Q: What chemical problem does this site on the plasmid stabilization protein ParE, from Pseudomonadota, pose for a binder?

A: It combines nonpolar side chains, the exposed backbone of a strand, and charges of both signs. A binder has to cover the greasy surface while finding partners for the polar groups it buries. All structures and outcomes here are computed predictions, untested by experiment.

Q: The target sequence is: MPSPATFLLTRNAALDLRRIHTRSRREWGDDVADQYLTDLYAVMGVAAANPEKGRLRQYRSAPFLMIPARQHFVIYDLVPHGIAVLTVQHQVRDIESLIADLTPAFHAEVERLKRKPDCPRSRPQKCA

The starting minibinder, our first baseline, is: QLSFEEALQIFNEAYNEKQQQALQQAQQKGSISVEEYYEKNKPPIQQFIKAFRKAWDKNEKGGNEEALEAFLLLLLSLQ

Backbone model:
């Protein structure tokens, strides 16, 4: 049974793709906009199959991967069986600042899952 | 009452399963990189994206959610 390496779209990434596609339709027409989205999908497929092709970046111990796609960056993270696309942003944007503006609760949850508690507070008498 | 985000995520699920299986088969038959596969297969990928756009446009303009759901279910059944 094949174990597919796929890409999942977060809600935010899906909204970004809608915005990109809508703007492209307005500026260049339906066929050009569909082709642009096709090119983004092809890059996301490459990243899902070979996640190491993205550049590793890190913000506050929450790492993310970044790969160029046309005039945008695809920002993604690893998940079981592939990748999750977090956002798709124009290449002139400050990606680290944008990642910091993502939902703080989601960001804190990711940090909590990746944080390793290494100080056992359950042994306070050893600190005497 | 699908939102655009939900509809795109369903489309994305079917699309990914089809492409990953096709990629694996193409790589077993010959020496093709992932990049070459996606470059050669952009025309059928564009057709899927165009079909999704048309189905969504009908849903948005005329409230034809049944046609959108039928399209998405058809994509899932092809996997």
């Amino acid at each position: 049974m094949p174990s597919p390496a796929t890409f999942l779209l977060t809600r935010n990434a899906a909204l970004d793709l809608r915005r990109i596609h809508t703007r492209s339709r307005r500026e260049w027409g339906d066929d050009v906009a569909d082709q642009y989205l096709t090119d983004l999908y092809a890059v996301m497929g490459v990243a899902a199959a070979n996640p190491e092709k993205g550049r590793l970046r890190q913000y506050r111990s929450a790492p993310f991967l970044m790969i160029p796609a046309r005039q945008h960056f695809v920002i993604y993270d690893l998940v079981p069986h592939g990748i999750a696309v977090l956002t798709v942003q124009h290449q002139v944007r400050d990606i680290e600042s944008l990642i910091a503006d993502l939902t703080p609760a989601f960001h804190a949850e990711v940090e909590r899952l990746k944080r390793k508690p290494d100080c056992p507070r359950s042994r306070p008498q050893k600190c005497a | 009452q699908l939102s655009f985000e939900e509809a795109l995520q369903i489309f994305n699920e079917a699309y990914n399963e089809k492409q990953q299986q096709a990629l694996q088969q193409a790589q077993q038959k010959g020496s093709i990189s992932v990049e070459e596969y996606y470059e050669k297969n952009k025309p059928p990928i564009q057709q899927f994206i165009k079909a999704f756009r048309k189905a969504w446009d009908k849903n948005e303009k005329g409230g034809n959610e049944e046609a959108l759901e039928a399209f998405l279910l058809l994509l899932l059944s092809l996997q």

Binder Phe4 rests against target Arg18. Could p.Phe4Met boost affinity?

A: No, predicted binding falls sharply. Met4 still touches Arg18, but binder Glu5 loses target Ala14, and binder Leu8 loses target Leu9 and Leu17. The ring may help seat this end of the first helix.

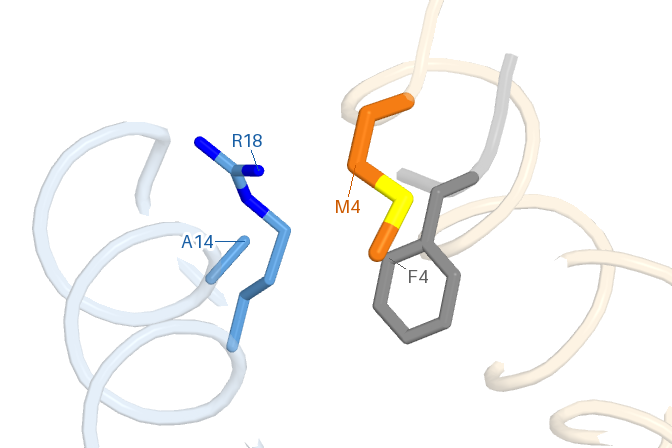
The p.Phe4Met replacement beside target Ala14 and Arg18, with the old side chain gray, the new one orange and target residues blue. Throughout, dashed lines are the polar contacts of just the one model drawn; the text counts only contacts that most of the models share.

Q: Binder Gln20 touches target Pro4 and Ala5. Is binding diminished in the p.Gln20Asn mutant?

A: No, it is predicted to be enhanced, and this becomes the baseline. Asn20 touches only Ala5. A shorter amide may be easier to hold in place, though the contacts don't explain the gain.

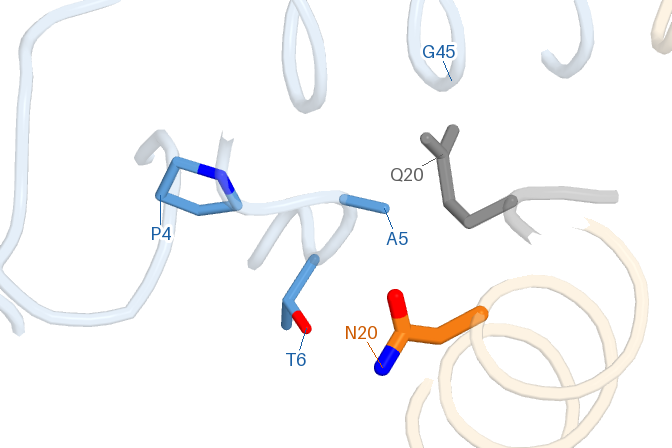
The p.Gln20Asn replacement with target Pro4, Ala5, Thr6 and Gly45.

Q: Binder Gln79, at the chain's end, has no lasting target contact. Is p.Gln79Glu worth pursuing?

A: Not for binding, which is modelled as about the same, so the baseline stands. Glu79 also finds no partner, probably leaving its charge with little influence.

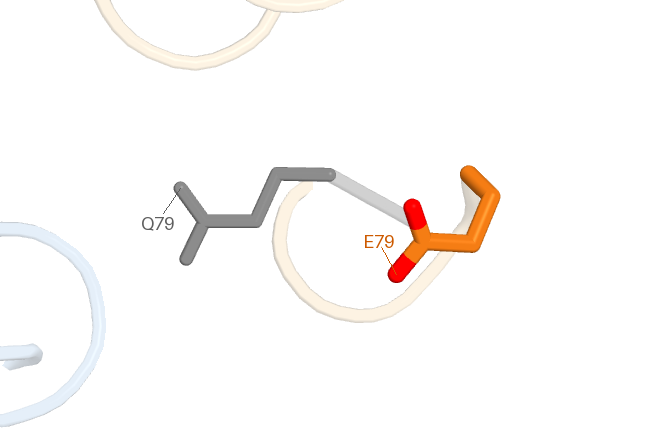
The p.Gln79Glu replacement, with the old binder overlaid on the new pose and no target residue nearby.

Q: Binder Phe11 touches target Tyr41, binder Tyr15 target Phe7 and Tyr41, and binder Ile45 target Thr38. Binder Arg53 forms salt bridges with target Asp30 and Asp34. Could p.Phe11Arg/p.Tyr15Phe/p.Ile45Leu/p.Arg53Met strengthen binding?

A: No, binding is expected to be far weaker, and no reliable arrangement of the complex emerges. Putting a charge in an aromatic patch and removing salt bridges could both hurt, but their effects can't be separated.

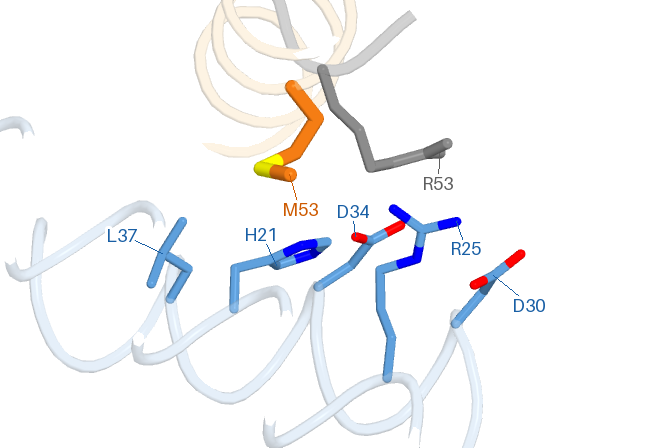
The p.Arg53Met replacement with target His21, Arg25, Asp30 and Asp34.

Q: Binder Glu35 pairs with target Lys53, and binder Glu60 with target Arg18. Is binding diminished when they change along with binder Tyr15 and Ile45, in p.Tyr15Phe/p.Glu35Arg/p.Ile45Phe/p.Glu60Gln?

A: Yes, greatly, in the prediction. The binder shifts, and although Phe15 keeps its aromatic partners, Arg35 only grazes target Val46, Phe45 only grazes target Thr38, and Gln60 has no stable contact. The lost salt bridges and the extra bulk at position 45 plausibly contribute.

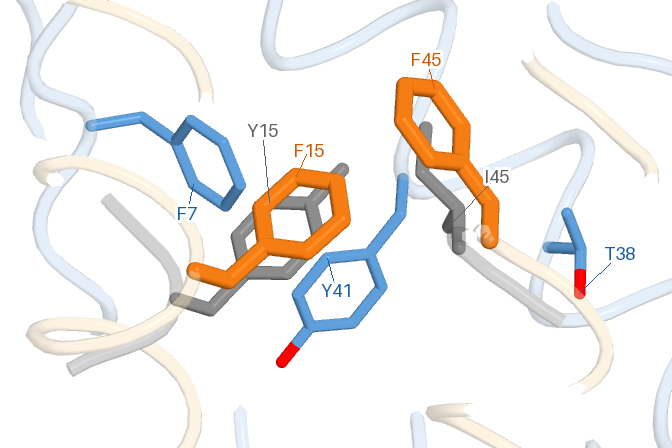
The p.Tyr15Phe/p.Ile45Phe replacements with target Phe7, Thr38 and Tyr41.

Q: Binder Ile49, on the second helix, sits among target Asp34, Leu37, Thr38 and Tyr41. Is p.Ile49Lys worth pursuing?

A: No, it is predicted to bind far worse, and its placement is uncertain. Even with Asp34 nearby, burying a charge against Leu37 and Tyr41 probably costs too much.

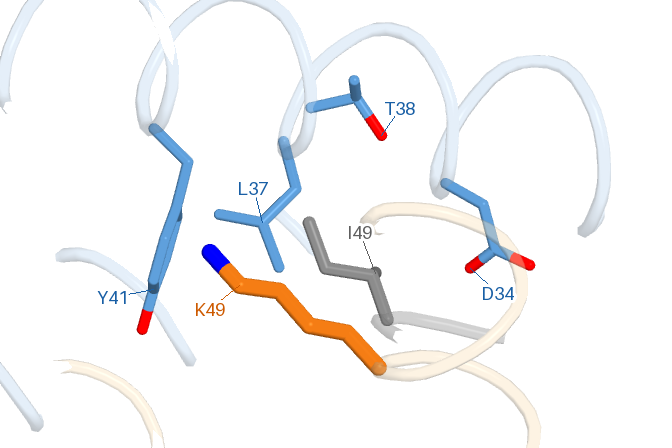
The p.Ile49Lys replacement, overlaid on the baseline pose, with target Asp34, Leu37, Thr38 and Tyr41.

Q: Binder Tyr38 lies across target Ala42, Gly45 and Val46. Could p.Tyr38Ser raise affinity?

A: No, computed binding drops steeply, with no dependable docking position. Alanine and glycine leave a shallow patch on the target helix that a ring can cover, and serine is probably too small to do so.

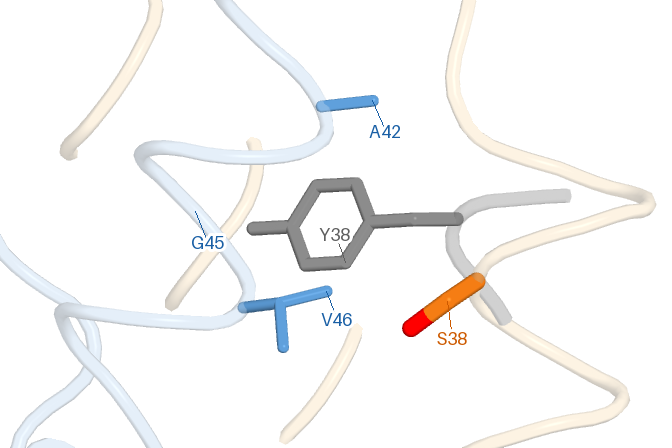
The p.Tyr38Ser replacement, overlaid on the baseline pose, with target Ala42, Gly45 and Val46.

Q: Binder Gln46 touches target Gln35 and Thr38. Is binding diminished in p.Glu35Lys/p.Tyr38Trp/p.Gln46Asn/p.Arg53Ile, which also changes that ring and the binder's salt-bridging Glu35 and Arg53?

A: Yes, it is predicted to be much diminished, and the binder can't be placed with confidence. Lysine facing target Lys53 and isoleucine facing the target's aspartates are both suspects, though neither is isolated here.

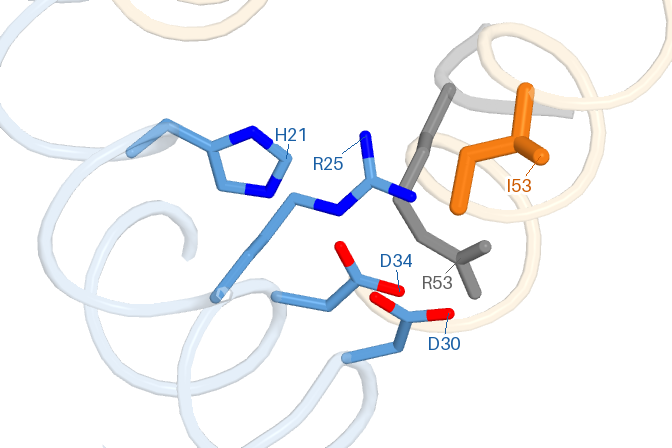
The p.Arg53Ile replacement, overlaid on the baseline pose, with target His21, Arg25, Asp30 and Asp34.

Q: Binder Leu8 touches target Leu9 and Ala14, and binder Asn20 target Ala5, while binder Tyr38 and Ile45 lie along the target helix. Is p.Leu8Val/p.Asn20His/p.Tyr38Trp/p.Ile45Asn worth pursuing?

A: No, modelled binding is far worse, with no trustworthy structure of the complex. Shortening Leu8 and making position 45 polar may weaken nonpolar packing, but the larger rings could also matter.

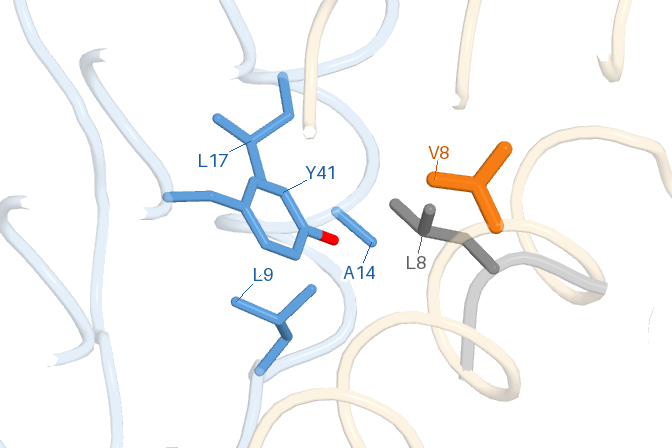
The p.Leu8Val replacement, overlaid on the baseline pose, with target Leu9, Ala14, Leu17 and Tyr41.

Q: Binder Asn12 hydrogen-bonds to target Tyr41 and the backbone of target Phe7, and binder Lys42 pairs with target Asp39. Binder Phe4 meets target Arg18, and binder Gln46 target Gln35 and Thr38. Could p.Phe4Tyr/p.Asn12Ser/p.Lys42Arg/p.Gln46Thr boost binding?

A: Yes, predicted binding improves, and all four replacements join Asn20 in the baseline. Tyr4 stays against Arg18. Ser12 keeps the bond to Tyr41 but gives up Phe7. Arg42 retains the salt bridge, though it lies near the positive target Arg70. Thr46 adds contact with target Asp34 and a hydrogen bond to Thr38, while binder Lys50 gains a salt bridge to target Asp31. These new polar pairings may explain the gain, but no single replacement can be credited.

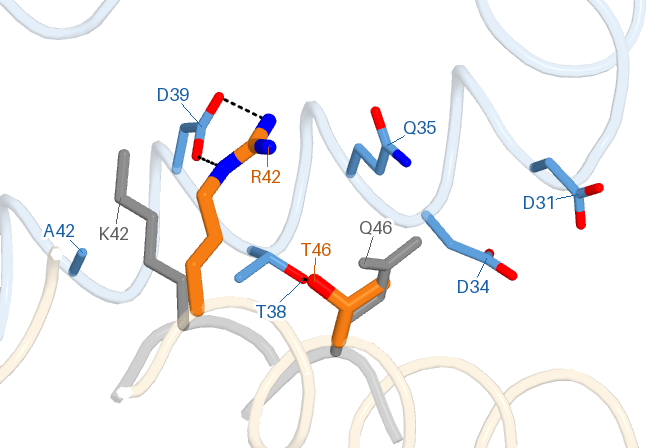
The p.Gln46Thr/p.Lys42Arg replacements with target Asp31, Asp34, Gln35, Thr38 and Asp39.

Q: Binder Glu5 now touches target Ala14 and Leu15 and pairs with target Arg18, which binder Glu60 only brushes. Binder Asn20 bonds to the backbone of target Ala5, and binder Ile49 keeps its neighbours. Is binding diminished in p.Glu5Gln/p.Asn20Met/p.Ile49Phe/p.Glu60Gln?

A: Yes, the predicted loss is large. Gln5 lacks the salt bridge, Met20 lacks the backbone bond, and Gln60 has no partner. Phe49 loses target Asp34, and binder Phe11 loses target Tyr41. Lost polar bonds and disturbed central packing may share the blame.

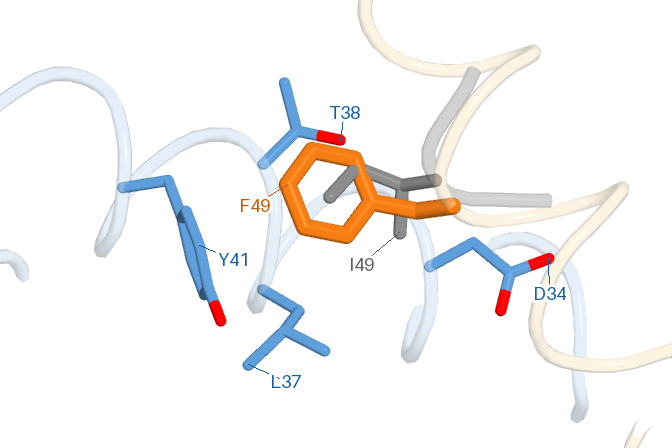
The p.Ile49Phe replacement with target Asp34, Leu37, Thr38 and Tyr41.

Q: Is p.Glu5Ala, which changes only that binder glutamate paired with target Arg18, worth pursuing?

A: Not for binding, which is computed to stay about level, so Glu5 remains. Ala5 touches target Arg11 and Leu15. The salt bridge apparently adds little, perhaps because water competes for both charges.

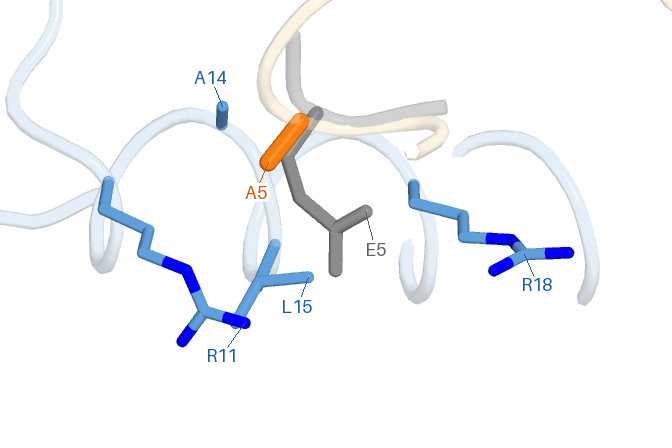
The p.Glu5Ala replacement with target Arg11, Ala14, Leu15 and Arg18.

Q: Binder Val34 rests on target Val46 and Ala49, while binder Glu5, Asn20 and Arg42 engage target Arg18, Ala5 and Asp39, respectively. Could p.Glu5Asn/p.Asn20Trp/p.Val34Phe/p.Arg42Asn increase affinity?

A: No, expected affinity is much lower, and the binding arrangement is unresolved. Added bulk at positions 20 and 34, or losing the pairing with Asp39, could be responsible.

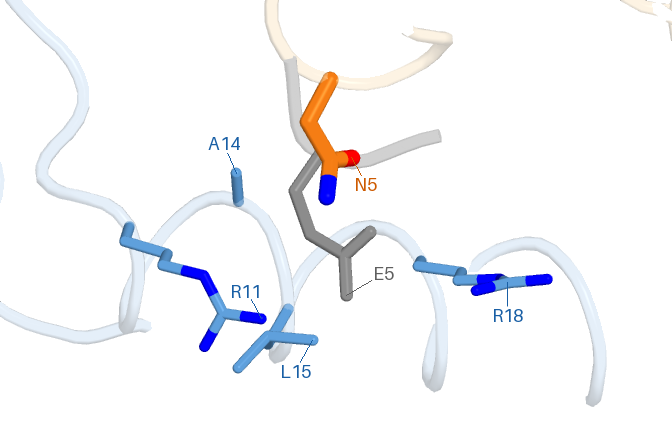
The p.Glu5Asn replacement, overlaid on the baseline pose, with target Arg11, Ala14, Leu15 and Arg18.

Q: Binder Ile45 touches just target Thr38. Is binding diminished in the p.Ile45Tyr mutant?

A: Yes, severely, as modelled. Tyr45 makes no lasting contact, binder Tyr15 loses target Phe7, and binder Tyr38 loses target Val46. The ring probably doesn't fit, unsettling both binder helices at the interface.

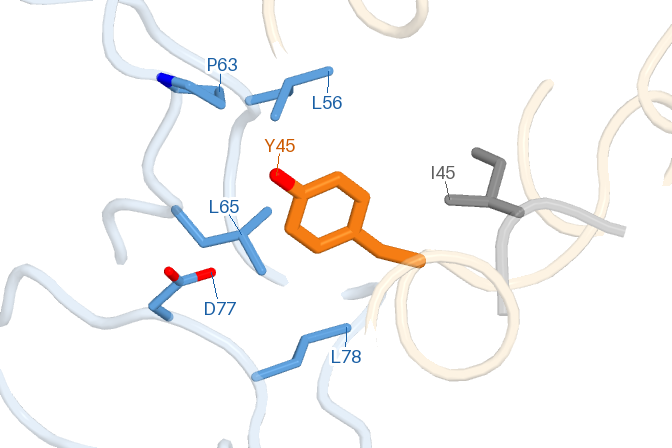
The p.Ile45Tyr replacement, with the old binder overlaid on the new pose, near target Leu56, Pro63, Leu65, Asp77 and Leu78.

Q: Binder Asn16 bonds to the backbone of target Phe7. Binder Glu35 pairs with target Lys53, and binder Lys50 and Arg53 with the target's aspartates. Is p.Asn16His/p.Glu35Tyr/p.Lys50Asn/p.Arg53Trp worth pursuing?

A: No, it is expected to bind far worse, and no convincing pose appears. Removing several complementary charges together is a likely cause, though the backbone bond may suffer too.

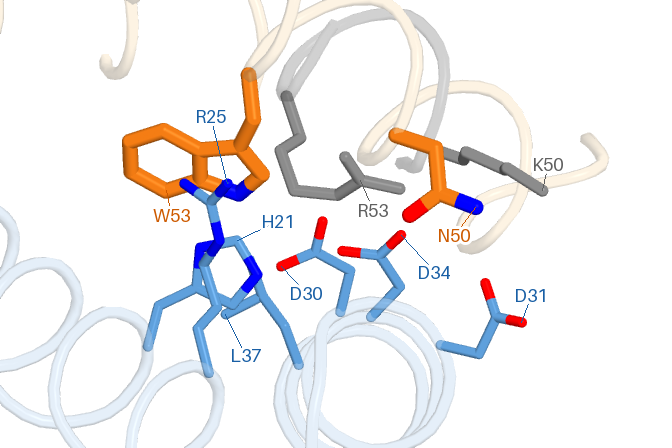
The p.Arg53Trp/p.Lys50Asn replacements, overlaid on the baseline pose, with target Arg25, Asp30, Asp31 and Asp34.

Q: Binder Lys50 has target Asp31 as its only partner. Could p.Lys50Trp improve binding?

A: No, predicted binding is far poorer, and the binder's position becomes uncertain. Tryptophan can't form the salt bridge, and its large ring probably suits this acidic surface badly.

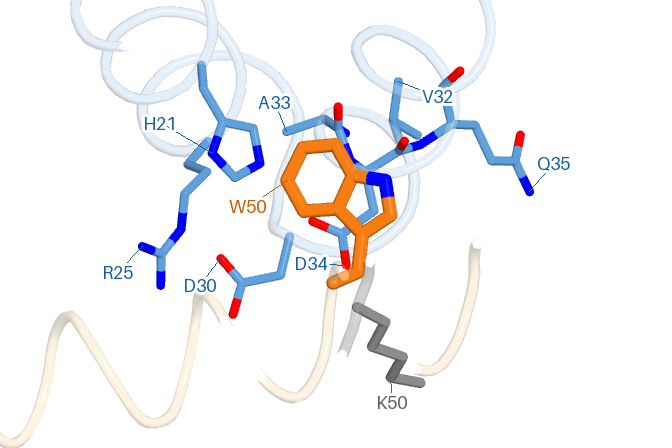
The p.Lys50Trp replacement, overlaid on the baseline pose, with target Asp30, Val32, Ala33, Asp34 and Gln35.

Q: Binder Glu5 and Glu60 lie by target Arg18, binder Val34 by target Val46 and Ala49, and binder Ile45 by target Thr38. Is binding diminished in p.Glu5Arg/p.Val34Ser/p.Ile45Val/p.Glu60Asp?

A: Yes, computed binding is greatly reduced. Arg5 sits near the like charge of target Arg11, and Ser34 trades nonpolar packing for a hydrogen bond to target Asn50. Val45 still touches Thr38, while Asp60 has no partner. Since alanine is tolerated at position 5, repulsion or lost packing seems a likelier cause than the missing salt bridge.

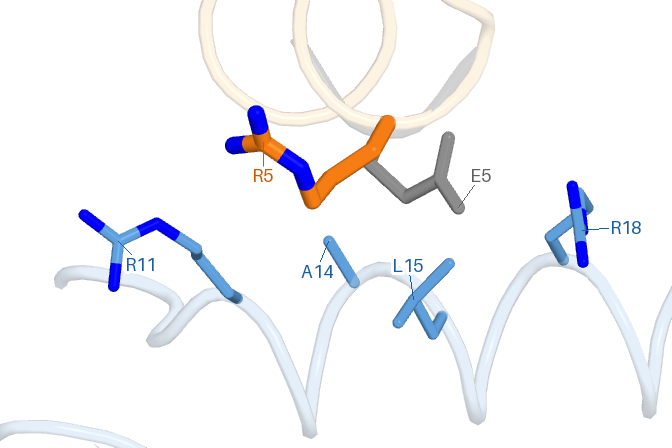
The p.Glu5Arg replacement with target Arg11, Ala14, Leu15 and Arg18.

Q: Is p.Tyr38Phe, which removes the hydroxyl from the binder ring over target Ala42, Gly45 and Val46, worth pursuing?

A: No, it is predicted to bind worse. Phe38 keeps Ala42 and Gly45 but loses Val46, while binder Asn20 gains target Pro4. The hydroxyl may extend the ring's reach or help orient it.

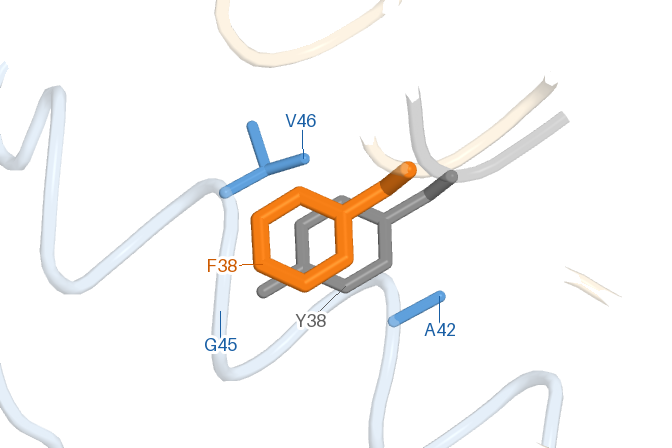
The p.Tyr38Phe replacement with target Ala42, Gly45 and Val46.

Q: Which design comes out best overall?

A: The one carrying p.Phe4Tyr/p.Asn12Ser/p.Gln20Asn/p.Lys42Arg/p.Gln46Thr, which has a confidently modelled interface and is predicted to bind better than the start. Its sequence is: QLSYEEALQIFSEAYNEKQNQALQQAQQKGSISVEEYYEKNRPPITQFIKAFRKAWDKNEKGGNEEALEAFLLLLLSLQ

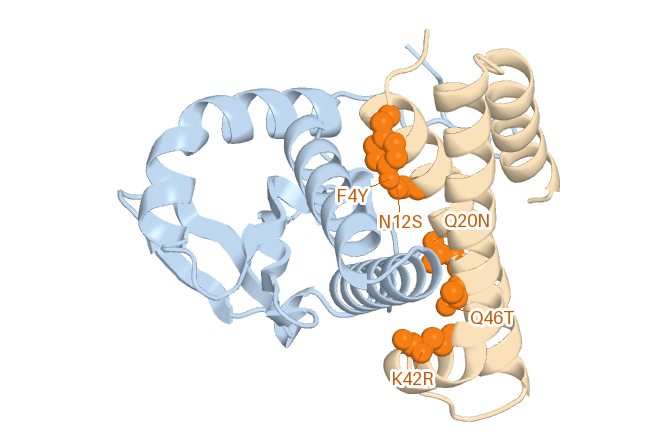
The whole final complex, with the target pale blue, the binder pale orange and side chains that differ from the start as orange spheres.

Q: What does this target want from a binder?

A: The predictions favor closely fitted packing along the target helix: binder Tyr38 over target Ala42, Gly45 and Val46, and binder Ile45 and Ile49 around target Thr38. On the binder's first helix, they favor a ring at position 4 and the short amide Asn20. The best design also keeps binder Leu8, Phe11, Tyr15 and Val34 on nonpolar surface, with binder Gln9 and Asn16 bonding to the target strand's backbone, though none of these is changed alone.

The target's Asp30, Asp31, Asp34 and Asp39 appear to call for positive side chains at binder positions 42, 50 and 53, and target Lys53 for an acid at binder position 35. Binder Tyr4, Ser12, Arg42 and Thr46 are supported only as a set, while positions 5 and 79 show some latitude.

The predictions argue against methionine at binder position 4, trimming Tyr38, a large ring at 45 or 50, lysine at 49, and stripping several salt bridges at once.